The target is an HTH arsR-type domain-containing protein from Alphaproteobacteria.

Target sequence: MSAIGIPTSEFTRQAGEATRLLKVMANECRLLVLCYLAEAGELSVGELIDRVGLSQSALSQHLAKLREEGIVATRKDAQCVFYRVCDPKAEQVLVLLHQIFCPELGNTSARELESGENA

Starting binder sequence: SALDELIELFAQAFRWAIRQAKRRGKLTREVARRIFRRAMRAFRRILRRIVPDRRRRRRLRRRLRRRLRRILAAQ

Modelled complex:
């Protein structure tokens, strides 16, 4: 049992899962993609290319990694593939980062900025 | 480690926030300082919950602070 009453094996598993998630998200390109997806809800590959400024091949590699890790999901509509964030823990991290780092942009706007020191 | 990845996540999110403010024509020294302080405060709060050793918390905060300053200097 850990000091906080969680079995040691469960604590180790939870820490490992958090490390994996943070490692995948803590990449400049992947975080940018995730931020755009979180803001829009859903974007096609073409829309992501326009926003992110990556080559199609580079973007595809990052999207594949995000999909493989279960962070994003796809939806096909005719000839288009749309991506959205689907991992609840990733969504929580993105919300937290947005609250910390988007004072003038907020959702979003002013309320979190005014109380940001208490967040 | 999770703490190393957390520092990198905060750094990448900070870069994104500075870039967005710049893109919107709203980046000033005051705005950058506010985002910087908010990031450091949030990081300190997280560390207090999960890192018991005060010396280690101080080292981790210094690492993030240096990284964020480098990002600002590149602007």
């Amino acid at each position: 049992m850990s000091a906080i009453g969680i079995p040691t094996s469960e604590f180790t598993r939870q820490a490992g899962e958090a490390t994996r998630l943070l490692k995948v998200m803590a990449n400049e390109c992947r975080l940018l993609v995730l931020c755009y997806l979180a803001e829009a809800g859903e974007l096609s590959v073409g829309e992501l290319i326009d926003r992110v400024g990556l080559s199609q091949s580079a973007l595809s590699q990052h999207l594949a990694k995000l999909r493989e890790e279960g962070i994003v999901a796809t939806r096909k509509d005719a000839q288009c593939v749309f991506y959205r964030v689907c991992d609840p823990k990733a969504e929580q991290v993105l919300v937290l980062l947005h609250q910390i780092f988007c004072p003038e942009l907020g959702n979003t706007s002013a309320r979190e900025l005014e109380s940001g020191e208490n967040a | 480690s999770a703490l190393d990845e957390l520092i990198e996540l905060f750094a990448q999110a900070f870069r994104w926030a500075i870039r967005q403010a710049k893109r919107r024509g709203k980046l000033t020294r005051e705005v950058a300082r506010r985002i910087f302080r908010r990031a450091m405060r949030a990081f300190r709060r997280i560390l207090r919950r999960i890192v018991p050793d005060r010396r280690r918390r101080r080292r981790l905060r210094r690492r993030l602070r240096r990284r964020l300053r480098r990002i600002l200097a590149a602007q």

All structures and binding effects here are computed predictions; none was measured.

True or false: the binder mutant Q12W with R38F is predicted to bind less tightly than the template (the best design so far, here the starting one)? True, and by far. In the template, Q12 lies against target E28 and R38 against target I100. The mutant cannot be placed reliably on the target, so its contacts are unknown, and either aromatic replacement could be responsible.

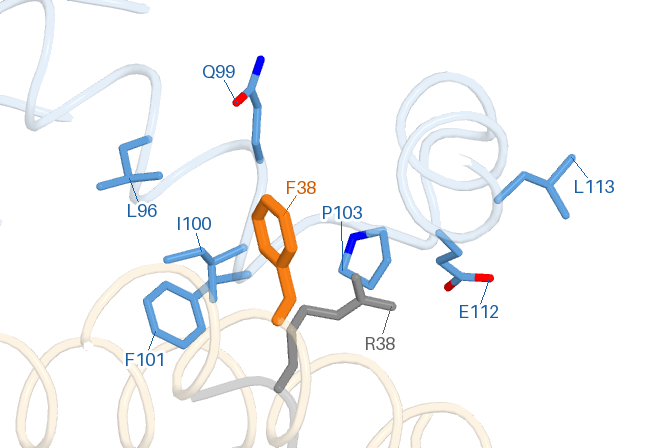
Binder R38F near target I100, F101 and P103, with the old side chain gray, the new one orange and target residues blue. The close-ups each come from a single predicted structure, whose polar contacts are dashed; the description keeps to bonds found in a majority of the models.

Is F14V with R38K predicted to be favourable or unfavourable for binding? Strongly unfavourable. Binder F14 rests on target F101, and binder R38 on the neighbouring I100. Both replacements shorten side chains and may loosen the packing on this hydrophobic patch, though there is no dependable model of the mutant complex to check.

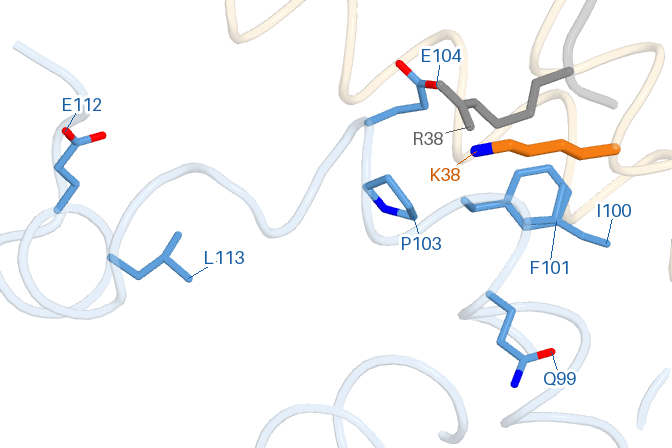
Binder R38K near target I100, P103 and E104.

Might Q12K with A17I be expected to bind more poorly? Yes, much poorer binding is expected. Binder Q12 meets target E28 and binder A17 meets target F101, whereas the mutant has no convincing bound arrangement. Lysine beside glutamate sounds attractive, but any such benefit fails to carry this pair; isoleucine may crowd the target's ring.

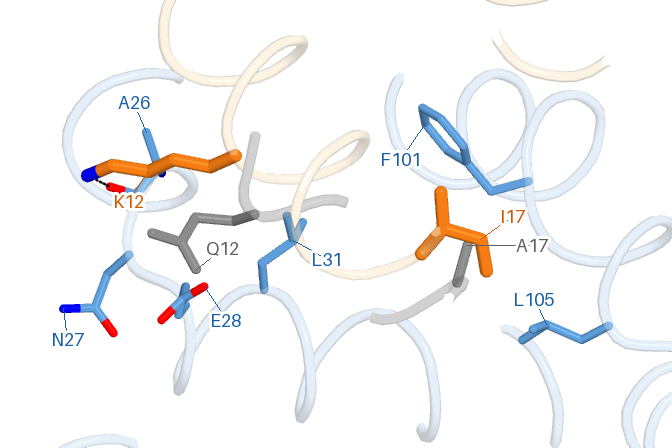
Binder Q12K and A17I with target E28, L31, F101 and L105.

Could Q12K with A39V boost predicted affinity? No, it likely reduces it sharply. How the mutant docks is uncertain. In the template, Q12 touches target E28, and A39 in helix 2 sits against target F101, where a branched valine may not fit. The two effects cannot be separated here.

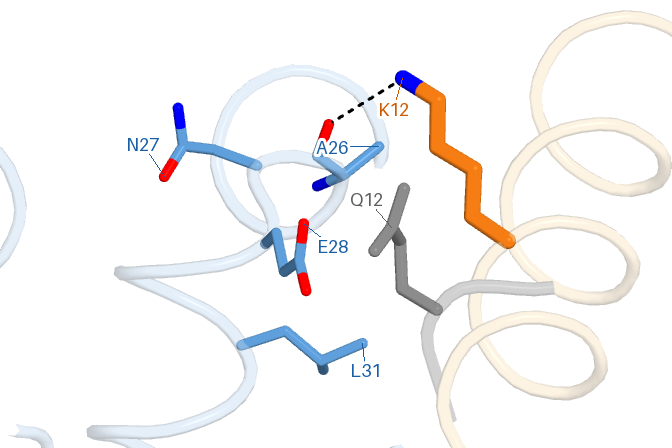
Binder Q12K beside target A26, N27 and E28.

Would A39I alone be predicted to bind more tightly or more loosely than the template? Far more loosely. The packing of binder A39 on target F101 gives way to a complex too uncertain to interpret. This single replacement suggests that the space beside the ring suits a methyl group and little more.

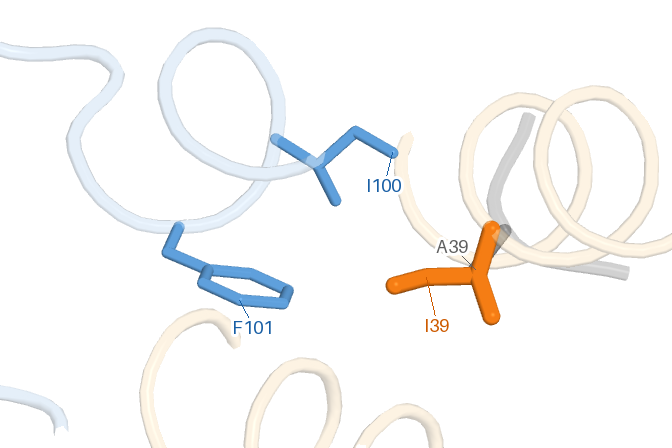
Binder A39I beside target I100 and F101.

True or false: R23V with A39Y weakens predicted binding? True, greatly. Binder R23 only grazes target Y36, while binder A39 lies against target F101. No reliable placement emerges for the mutant. The bulky tyrosine is the likelier culprit, since the mutants with valine or isoleucine there fare badly too.

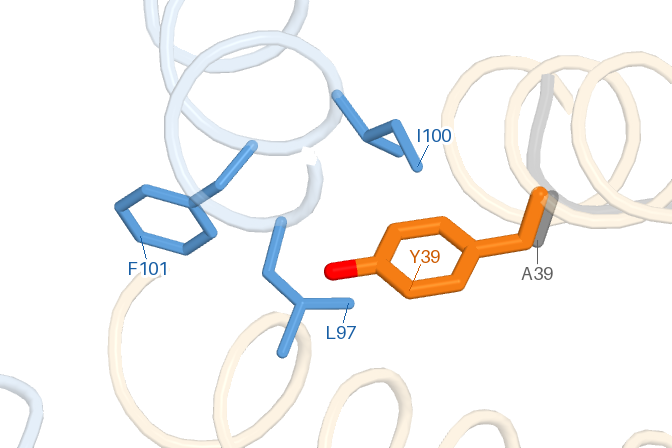
Binder A39Y with target L97, I100 and F101.

Is F10V favourable or unfavourable in the predictions? Very unfavourable. Binder F10 leans on target I100, and with valine the binding geometry becomes unclear. A short, branched side chain probably cannot fill the space of the ring, and valine is also less at home in a helix.

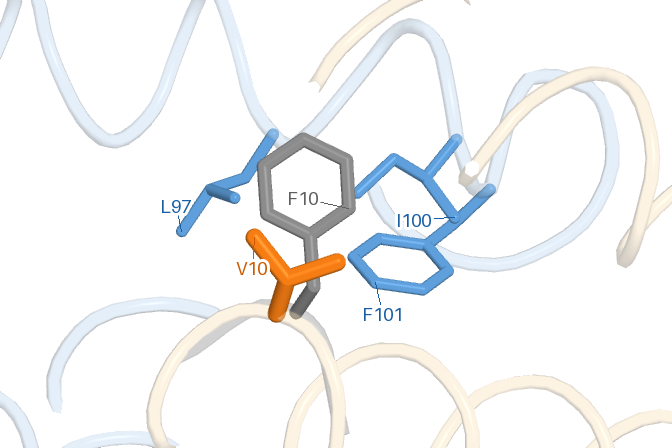
Binder F10V with target L97, I100 and F101.

Might E5A with L68F be expected to bind more poorly? No, it should bind better, and it becomes the template. Binder E5 touches target L22 and K23; alanine keeps the hydrophobic L22. Binder position 68, in helix 3, has no consistent target contact before or after. Elsewhere, binder W16 gains target L105 and binder A13 loses target L97. These shifts do not clearly explain the gain or show which replacement supplies it.

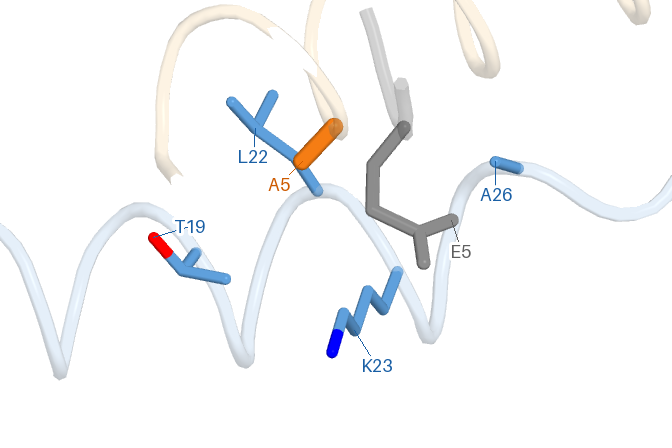
Binder E5A near target L22, K23 and A26.

Could F14L raise predicted affinity? Yes, it likely does, and the replacement is carried forward. Leucine contacts target F101 just as phenylalanine does. Around it, binder Q12, A13 and W16 pick up target E28, L97 and C35, respectively, while W16 leaves target L105 and binder R19 loses its salt bridge to target E28. A smaller, more flexible hydrophobic side chain may let helix 1 settle more comfortably.

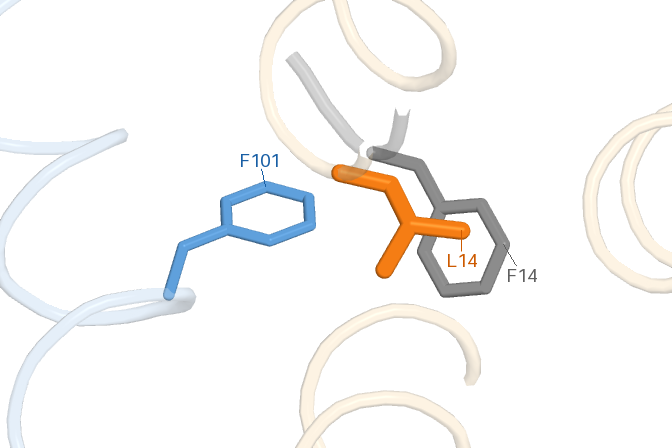
Binder F14L beside target F101.

Would R19K be modelled as binding more tightly or more loosely? More loosely, so the template keeps arginine. Binder R19 lies against target L32 and donates a hydrogen bond to the backbone of target V52; lysine merely brushes target E28. The charge is unchanged, so arginine's reach and hydrogen-bonding group seem to be what counts.

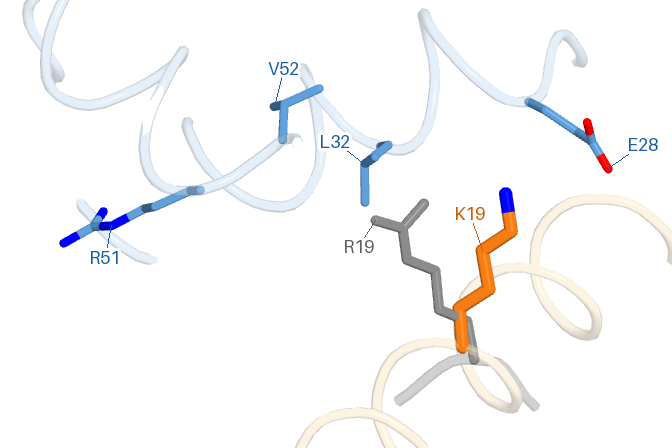
Binder R19K with target E28, L32 and V52.

True or false: W16I with Q20E is predicted to bind less tightly? False; tighter binding is predicted, and both replacements enter the template. Binder W16 covers target L32, C35 and C102, whereas I16 sits on target L31 and L32. Binder Q20 touches target L105, whereas E20 only skims target Y36. Isoleucine may nest well against the two leucines, but its effect is not isolated.

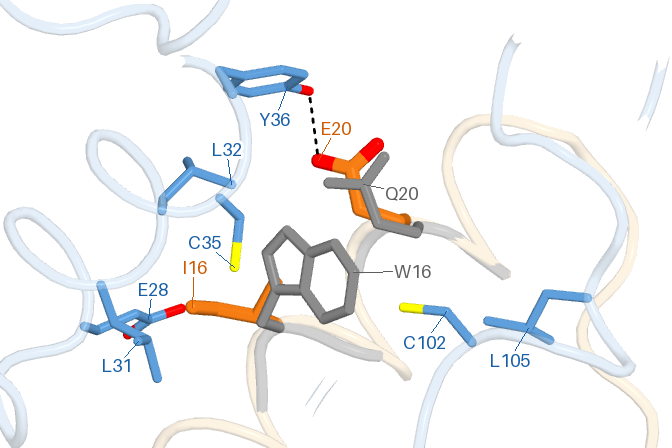
Binder W16I and Q20E with target L31, L32, C35, Y36, C102 and L105.

Is A2L favourable or unfavourable for computed binding? Neither; it looks neutral and is not kept. Binder A2 touches target T19 and forms a backbone hydrogen bond with it. Leucine meets target A18 instead, and binder L6 gains target L22, apparently an even trade at the tip of helix 1.

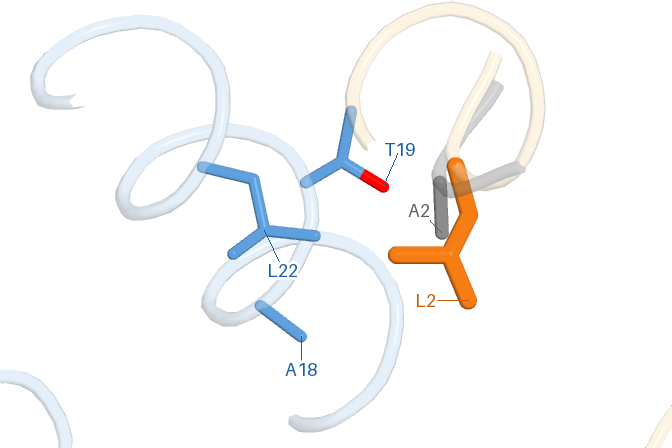
Binder A2L near target A18, T19 and L22.

Might R34M with I35R be expected to bind more poorly? Yes, poorer binding is expected. Binder R34 forms a salt bridge with target E104, while methionine finds no lasting partner, and binder R38 loses its own bridge to E104. Binder R35 retains the contact of I35 with target F101 and adds a hydrogen bond to its backbone, which seemingly cannot repay the lost charge pairs.

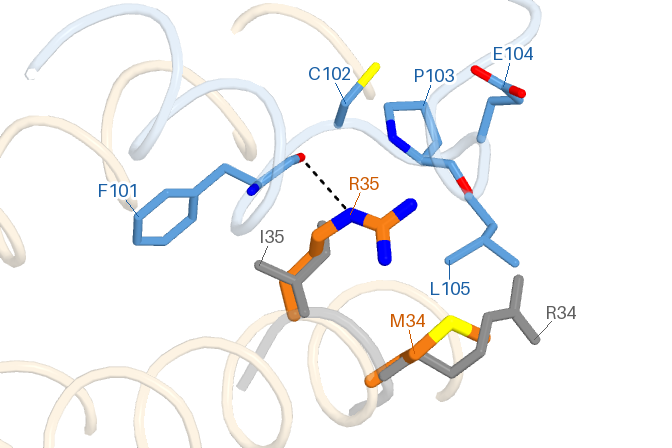
Binder R34M and I35R near target F101, P103 and E104.

Could A5E with R61M improve predicted affinity? No, binding likely stays level, and the template stands. Alanine and glutamate at binder position 5 both touch target L22 and K23 here, and binder L6 gains target L22. Neither residue at binder position 61, in helix 3, steadily engages the target. Restoring glutamate without evident cost suggests that alanine is not essential at position 5.

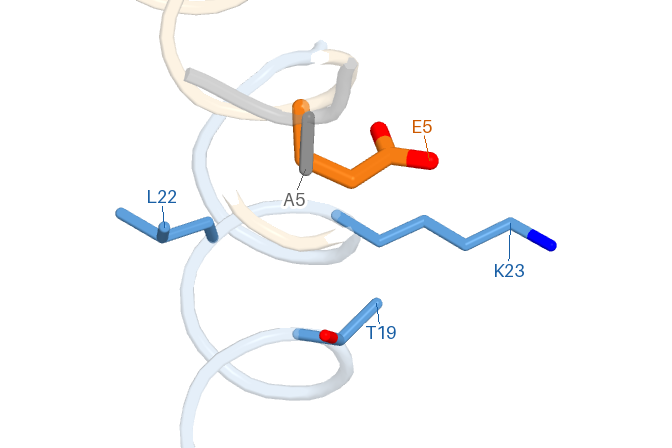
Binder A5E near target T19, L22 and K23.

Would L9R with F10L be predicted to bind more tightly or more loosely? Much more loosely. Binder L9 nestles among target M25, A26, L31 and L97, and binder F10 covers target I100 and F101. The mutant yields no trustworthy complex. Burying a charge in that nonpolar pocket is probably costly, though losing the ring at position 10 may also hurt, as F10V suggests.

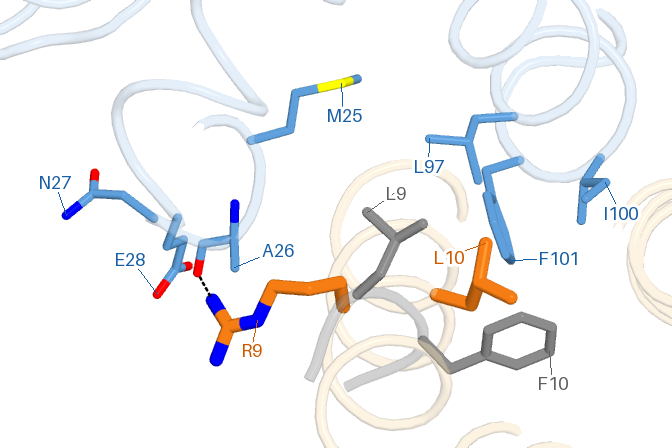
Binder L9R and F10L with target M25, A26, L97, I100 and F101.

True or false: R23A with R54A lowers predicted affinity? False; computed binding is roughly equal, and the template is unchanged. Neither binder position holds a steady contact with the target, as arginine or as alanine, which probably explains why both charges are dispensable.

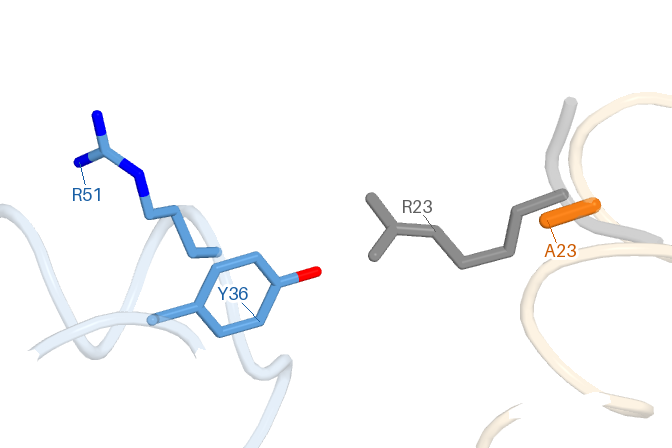
Binder R23A with target Y36 and R51.

Is A2L with I35V predicted to help or harm binding? Neither, and the pair is not adopted. Binder L2 rests on target A18 in place of T19, this time preserving the backbone hydrogen bond to T19, and binder L6 again reaches target L22. Binder V35 still meets target F101, so a slightly smaller hydrophobic residue seems tolerated there.

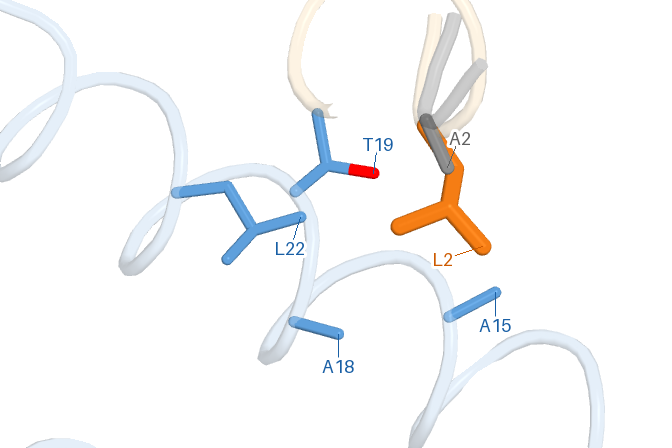
Binder A2L with target A15, A18, T19 and L22.

Might I16V with E20M be expected to bind more poorly? No, binding should be similar, so the template stays. Binder V16 keeps target L31 and L32 and adds E28, while binder M20 lies on target L32 and Y36, the latter hardly reached by glutamate. Binder Q12 and R23 gain hydrogen bonds to the backbones of target E28 and R51, and binder R19 gains target L32, but binder L9 loses target L31. Added contacts need not mean better predicted binding.

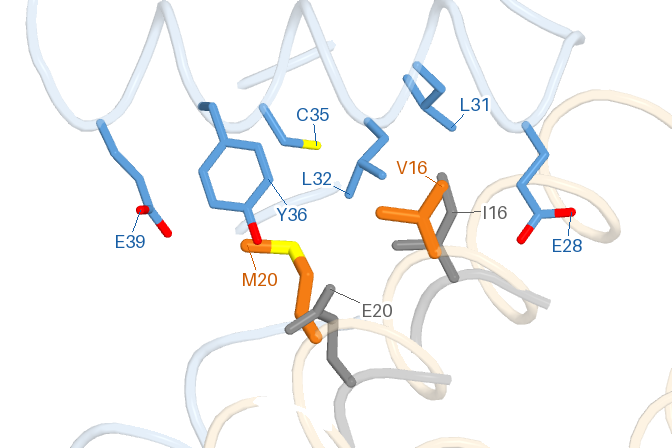
Binder I16V and E20M with target E28, L31, L32 and Y36.

The best design overall carries E5A, F14L, W16I, Q20E and L68F. Its interface is modelled with confidence, and it is predicted to bind far better than the starting binder.

Final binder sequence: SALDALIELFAQALRIAIREAKRRGKLTREVARRIFRRAMRAFRRILRRIVPDRRRRRRLRRRLRRRFRRILAAQ

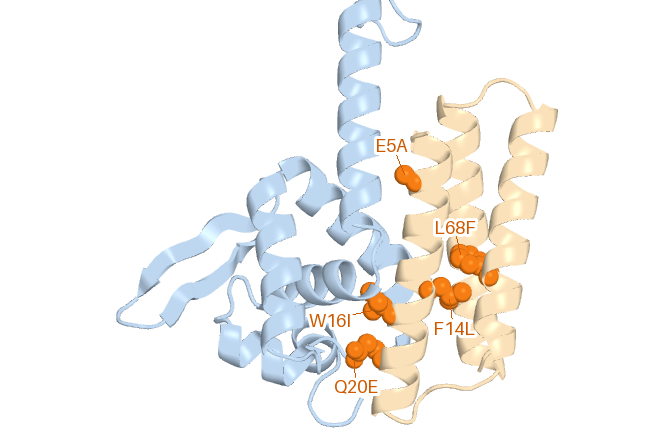
The whole final complex, with the target pale blue, the binder pale orange and side chains that differ from the start as orange spheres.

The predictions favour a binder whose first two helices enclose target I100 and F101 with closely fitted nonpolar side chains. On the binder, that means phenylalanine at 10, leucine in preference to phenylalanine at 14, isoleucine or valine at 35, and alanine at 39. The alanines at 13, 17 and 42 line the same patch, though none is tested alone. Binder L9 fills the pocket formed by target M25, A26, L31 and L97, and a branched hydrophobic residue at binder position 16 appears to suit target L31 and L32.

At the rim, the predictions favour binder arginines at 34 and 38, paired with target E104, and arginine over lysine at 19. Binder positions 2, 5, 20, 23, 54 and 61 look more forgiving. The replacements to avoid are larger residues at 39, valine at 10 and, on the evidence of paired replacements only, a charge at 9, valine at 14, added bulk at 17, tryptophan or lysine at 12, and anything that breaks the salt bridges to target E104.